# Designing a nanobody against elongation factor Ts

Elongation factor Ts is the bacterial protein that helps elongation factor Tu exchange GDP for GTP during translation.

Target sequence: MKLTEVLVENENAYVYNHPGNKVASVIYYEGGNEYIAKELALQVTAMSPTYLDFDSVPADYRDSLMVEFRKEMEGSNKPQNIIDQILEGKLRKALAELVLMEQEYIRDAAKKTKEIVPADMVVKGYTRISVR

Starting nanobody: QVQLQESGGGLVQAGGSLRLSCAASGTLFGLIAMGWYRQAPGKQREWVAGILDTGNTNYADFVKGRFTISRDNAKNTVFLQMNSLKPEDTAVYYCNRGGSRRGLSNNPWGKGTQVTVSS

Structure prediction before any mutation:
Amino acid sequence: MKLTEVLVENENAYVYNHPGNKVASVIYYEGGNEYIAKELALQVTAMSPTYLDFDSVPADYRDSLMVEFRKEMEGSNKPQNIIDQILEGKLRKALAELVLMEQEYIRDAAKKTKEIVPADMVVKGYTRISVR
Amino acid sequence: QVQLQESGGGLVQAGGSLRLSCAASGTLFGLIAMGWYRQAPGKQREWVAGILDTGNTNYADFVKGRFTISRDNAKNTVFLQMNSLKPEDTAVYYCNRGGSRRGLSNNPWGKGTQVTVSS
């Protein structure tokens, strides 16, 4: 598989090549262990996240979603702090499938991806490569 | 999101058998844990069985060896073979992303398939 030959320089990286050689994923990380890095690569391969975590979501994209959610709340007579909580919940729900760390884990949908990451591991990023 | 369509339900007498099917689409099905769930009228939806991408299976205690979950990844399909059915198994049965009894997936649910077991 030619994708396995594109290893990142001088970083801890795990490459997963999906059978059929049409999709591969790379996880960049520090600490932790390779078993968890492999699980994250499988998650990226299966679920195609756009962002690593909520902090990685561009502010302009987050703001544009919030504009739409505020329109849905127009006319509410609820206190503003309650409206703000509802809006944050709507935002997080809308982004969860796009955000690796917030996706439901492929092996157990009752867990989020972030729950499989041990405290001594830092996930630096990932790449998903697909050949049609 | 995984799109789901259940089938194979029906009316059966106690002690009988049914085989449920779940067609899945919209993702790399073969990497994702899947499960069967059921909901009787007035009750919460509950986990019945789960199956990993590897084929490893797990079951709720009330199954007691009567049901078998399986998958055909080439056809994006999950099955539930239900034997020795009891009236208390009467419910609408659903498939979804799964893997444990701890909670329900946020993936959209299908319409389900009705199983009715007469005494």

The site on the target includes a largely nonpolar helical patch, formed by Leu42, Thr45, Ala46 and Met47, with His18 nearby. It also includes a loop from Glu104 to Ala110, which offers charged side chains and backbone groups for hydrogen bonding.

In the starting binder, Thr27, Leu28 and Leu31 of CDR1 meet the helical patch, while Ala33 pairs its backbone with that of target Ile106. Asp53 of CDR2 forms a salt bridge with target Arg107, and CDR3 runs along the target loop. Residues are numbered sequentially along each chain, not by an antibody scheme.

All complexes here are computed models, and all outcomes are predictions rather than measurements. Each candidate makes a change to the current lead, the best design so far, and is compared with it.

## Candidate 1: G98E

G98E scores far below the starting design, which remains the current lead. Binder Gly98, in CDR3, forms a backbone hydrogen bond with the backbone of target Ala109. With glutamate there, the binder cannot be placed reliably on the target. A long acidic side chain may crowd this close approach or be repelled by the target's acidic residues.

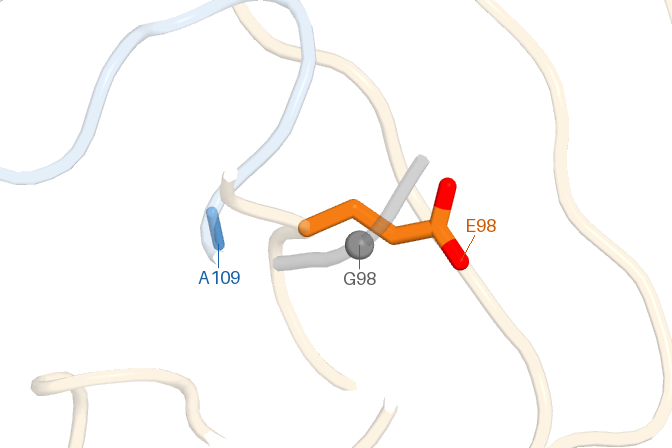
G98E laid onto the earlier pose, with the old residue in gray, the new side chain in orange and target Ala109 in blue. The close-ups each come from a single predicted structure, whose polar contacts are dashed; a bond that most other predictions lack is treated as absent in the text.

## Candidate 2: L28V

With L28V the modelled interface improves, and this candidate becomes the current lead. Valine at this CDR1 position keeps leucine's contacts with target Thr45 and Ala46 and adds His18. Binder Leu31 also reaches target Leu42. The shorter, beta-branched side chain probably lets CDR1 settle more snugly against the helical patch.

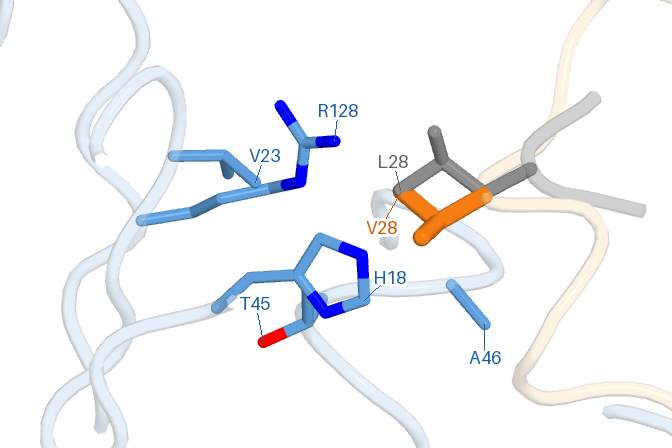
L28V beside target His18, Thr45 and Ala46.

## Candidate 3: T27R

T27R brings a large predicted loss and is dropped. Thr27, in CDR1, hydrogen-bonds to the backbone of target Ala46, whereas the arginine variant yields no trustworthy complex. Arginine can also donate hydrogen bonds, but its polar end lies much farther from the main chain, which probably rules out the same close geometry.

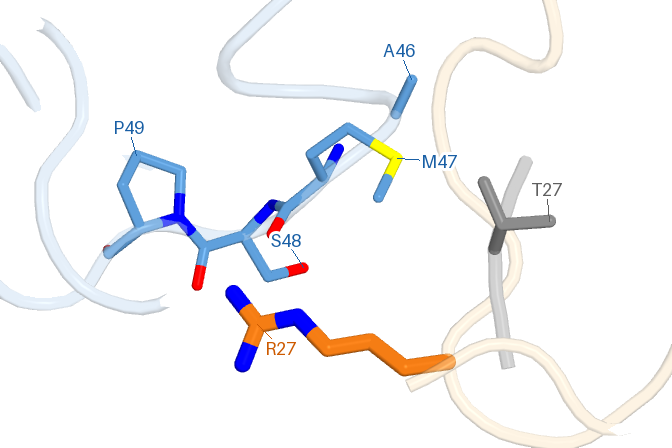
T27R superimposed on the earlier pose, near target Ala46, Met47, Ser48 and Pro49.

## Candidate 4: L104G

The predicted effect of L104G is positive, so it joins L28V in the current lead. Neither leucine nor glycine at this CDR3 position makes lasting contact with the target. Elsewhere, the backbone bond between binder Gly98 and target Ala109, seen in the starting design, is regained. The benefit appears indirect: glycine may allow CDR3 to adopt a better-fitting shape.

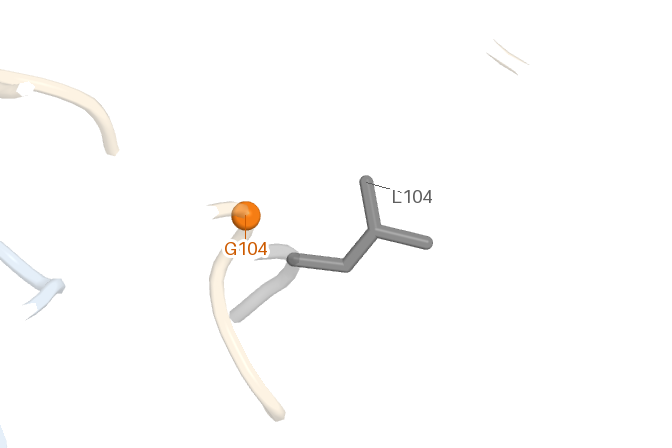
L104G, with no target residue near enough to be shown.

## Candidate 5: G99S

G99S gives a predicted gain and is carried forward. Gly99, in CDR3, only grazes target Arg107 and Asp108, but serine rests against Ala109 and hydrogen-bonds to the backbone of Ala110.

Its neighbours respond too. Binder Ser100 bonds to target Asp108 through backbone and side chain, and binder Arg101 takes over from Arg97 in the salt bridge with target Glu104. Binder Leu31 loses touch with target Leu42. A small polar side chain seems to align this stretch of CDR3 with the target loop, outweighing the losses.

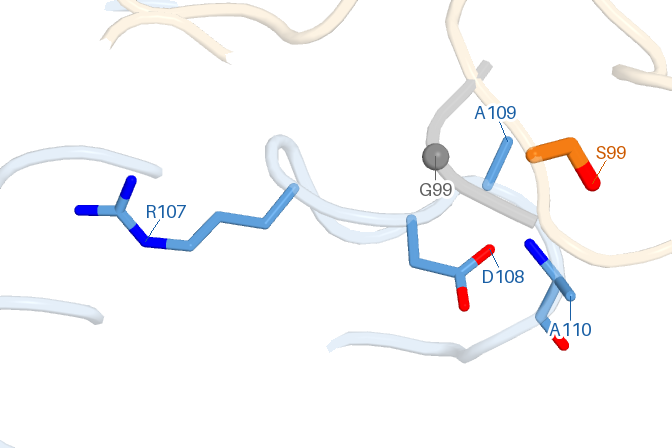
G99S alongside target Arg107, Asp108, Ala109 and Ala110.

## Candidate 6: N107G

With N107G the modelled interface deteriorates sharply, and the lead keeps asparagine. This CDR3 residue is marginal in either form, brushing target Glu104 before the change and Glu97 after it.

Binder Arg97 regains its salt bridge with target Glu104 but loses its packing there and its bond to the Tyr105 backbone. Binder Gln1 loses its bond to target Glu97, while binder Leu31 recovers target Leu42. Asn107 may therefore support the shape of CDR3, although its own contacts do not explain so large an effect.

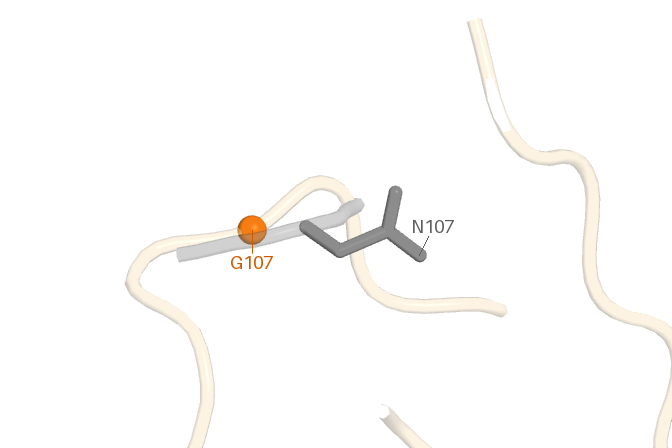
N107G, with no target residue within drawing range.

## Candidate 7: L31P

L31P scores far below the current lead and is set aside. Leu31, in CDR1, lies against target His18, Thr45 and Ala46, and with proline no dependable binding arrangement emerges. Proline has less reach and restricts the backbone, so it could both weaken the packing and distort CDR1.

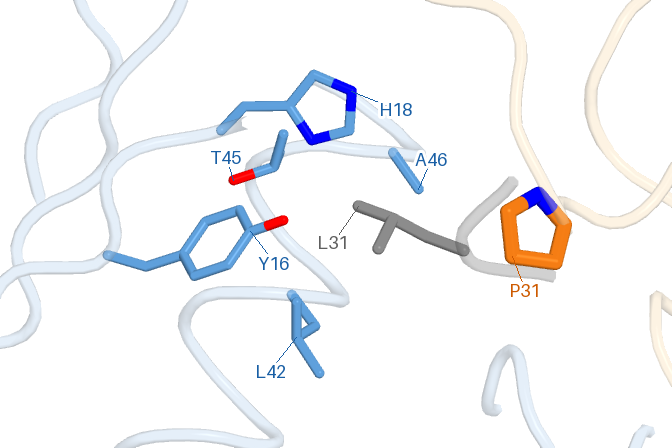
L31P among target Tyr16, His18, Leu42, Thr45 and Ala46.

## Candidate 8: L31F

The predicted effect of L31F is strongly negative, so leucine stays. Phenylalanine keeps a hydrophobic group at the position facing target His18, Thr45 and Ala46, yet the binder's placement again becomes uncertain. Taken with proline, this suggests that the patch selects for shape as well as hydrophobicity, and that a rigid ring fits poorly.

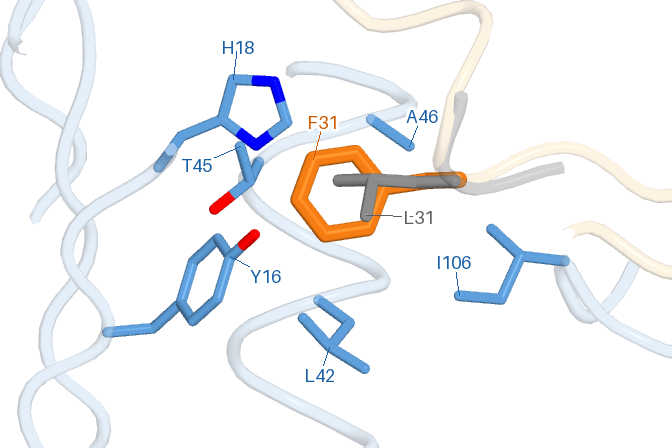
L31F overlaid on the earlier pose, with target His18, Leu42, Thr45, Ala46 and Ile106.

## Candidate 9: S105R

S105R produces a large predicted loss and is not kept. Ser105, in CDR3, hydrogen-bonds to target Glu104. Arginine might be expected to form a salt bridge there, but it lies against target Ala110 instead, as binder Arg102 now does too.

Binder Gly98 loses its bond to target Ala109, and binder Ser99 and Ala33 lose their packing on target Ala109 and Arg107, respectively. The long side chain apparently disturbs the fit along the loop. Opposite charges help only when geometry brings them together.

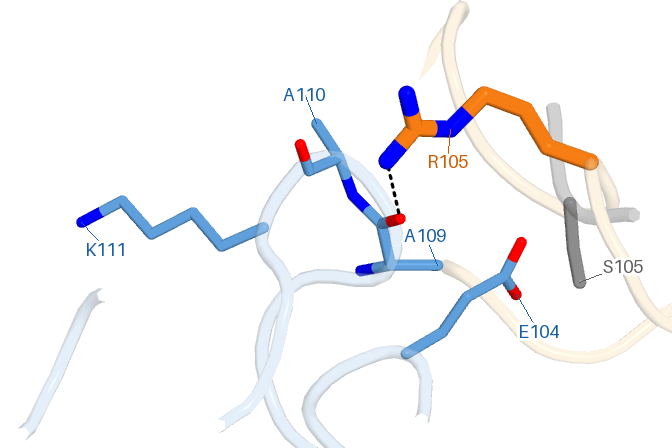
S105R near target Glu104, Ala109, Ala110 and Lys111.

## Candidate 10: S99R

S99R scores below the current lead, which retains serine. The contacts of binder Ser99 with target Ala109 and Ala110 give way to a glancing touch on Arg107. Binder Gly98 and Ser100 also lose their bonds to the target loop. The binder's Leu31 contact with target Leu42 and its Arg97 salt bridge return, but apparently do not compensate. Arginine seems too large to hold CDR3 in the same alignment.

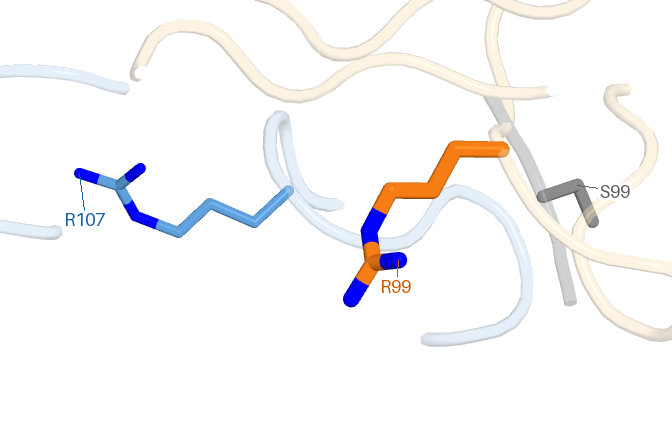
S99R near target Arg107, with the old binder laid onto the new pose.

## Candidate 11: T27S

The modelled interface deteriorates greatly with T27S, and the change is discarded. Serine retains a hydroxyl like the one binder Thr27 offers to the backbone of target Ala46, yet no convincing complex results. Threonine's methyl group may orient that hydroxyl or steady CDR1. Since both serine and arginine fare badly, the position appears to depend on threonine's particular shape.

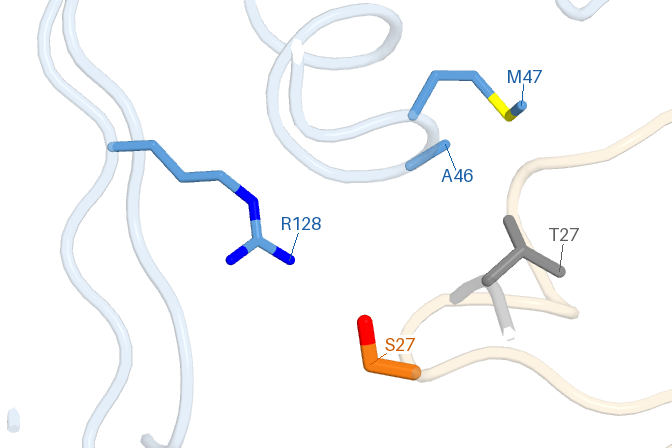
T27S placed on the earlier pose, beside target Ala46, Met47 and Arg128.

## Candidate 12: N106L

N106L has a negative predicted effect, leaving the lead unchanged. Asn106, in CDR3, hydrogen-bonds to target Glu104 through its backbone and its side chain. Leucine keeps the backbone bond but replaces the other with packing. Although binder Arg97 regains its salt bridge to Glu104, a hydrocarbon is probably a poorer neighbour for this carboxylate than an amide is.

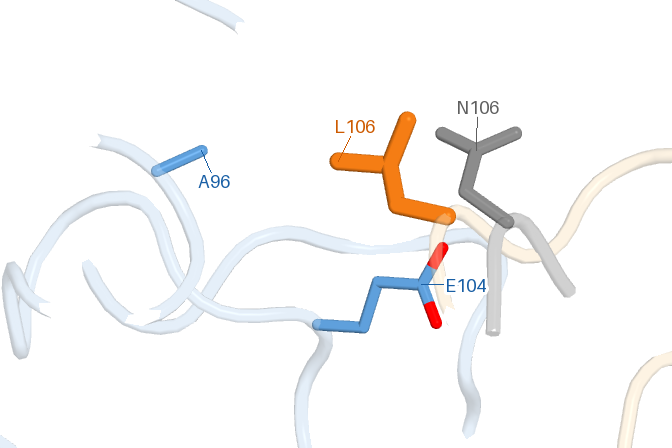
N106L with target Ala96 and Glu104.

## Candidate 13: S99L

S99L scores far below the current lead and is dropped. Like arginine, leucine at binder position 99 gives up target Ala109 and Ala110 and merely skims Arg107. The same Gly98 and Ser100 bonds disappear from the binder, and the same Leu31 and Arg97 contacts return.

A shared pattern for charged and nonpolar replacements points to bulk, or the missing hydroxyl, as the cause. The contacts do not show why leucine costs more.

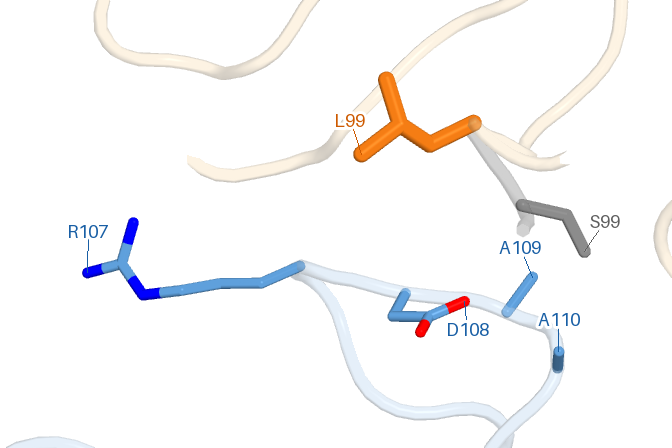
S99L next to target Arg107, Asp108, Ala109 and Ala110.

## Candidate 14: G98S

G98S leads to a predicted loss, so glycine remains. The backbone bond from this CDR3 position to target Ala109 survives, but the CDR1 contacts shift. Binder Ile32 leaves target Ile106 for Ala46 and Met47, and binder Leu31 picks up target Leu42. Even a small side chain may alter how the binder sits, consistent with the heavier penalty for glutamate.

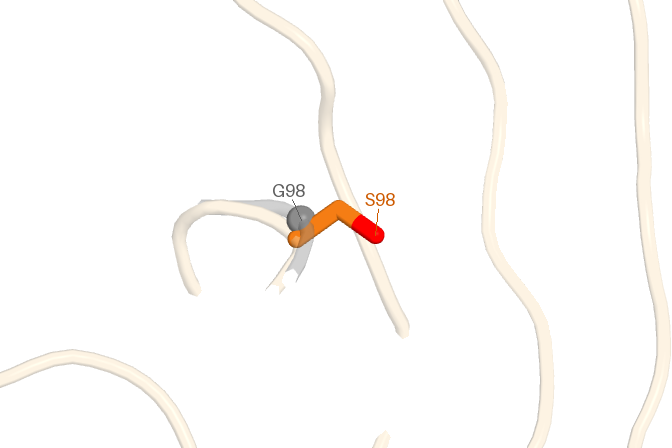
G98S, with no target residue close enough to appear.

## Candidate 15: S100K

With S100K the modelled interface deteriorates, and serine is retained. Ser100, in CDR3, bonds to target Asp108 through backbone and hydroxyl. Lysine finds no stable partner despite its complementary charge, and binder Ser99 loses its bond to target Ala110. A short hydrogen-bond donor seems to suit this spacing better than a long, flexible cation.

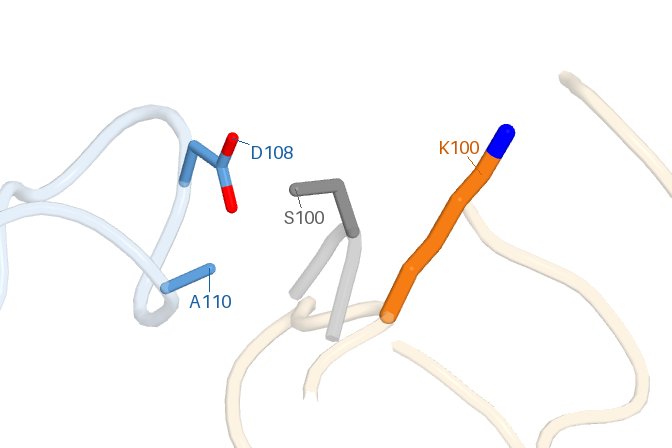
S100K near target Asp108 and Ala110.

## The final design: L28V/G99S/L104G

The best design is candidate 5, which carries L28V/G99S/L104G. It scores far above the starting nanobody, and its interface is predicted with confidence.

Final sequence: QVQLQESGGGLVQAGGSLRLSCAASGTVFGLIAMGWYRQAPGKQREWVAGILDTGNTNYADFVKGRFTISRDNAKNTVFLQMNSLKPEDTAVYYCNRGSSRRGGSNNPWGKGTQVTVSS

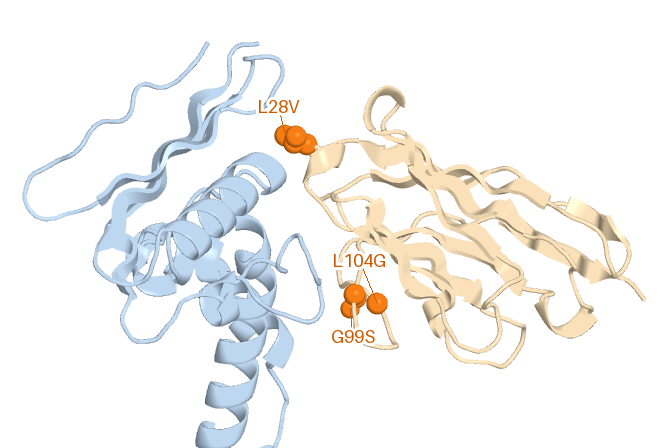
The final complex, with the target in pale blue, the binder in pale orange and the L28V/G99S/L104G changes as orange spheres.

## What this target wants from a binder

At the helical patch, the predictions favor closely fitted CDR1 side chains: threonine at binder position 27 to bond with the target backbone, compact valine at 28 and leucine at 31. Binder Ile32, Ala33 and Asp53 engage target Ile106 and Arg107, though no candidate tests alternatives to them.

Along the target loop, the predictions favor small CDR3 residues that allow a close approach: glycine at 98 and serines at 99 and 100. Target Glu104 is best served by polar partners at binder Ser105 and Asn106, alongside the untested Arg97 and Arg101. Binder Gly104 and Asn107 are also preferred despite little direct contact, possibly because they influence loop shape.

The models argue against added bulk at binder positions 98 to 100, proline or phenylalanine at 31, leucine at 106, and even the conservative serine at 27. They also consistently disfavor replacing a short hydrogen-bonding residue with arginine or lysine, even when an acidic target residue lies nearby.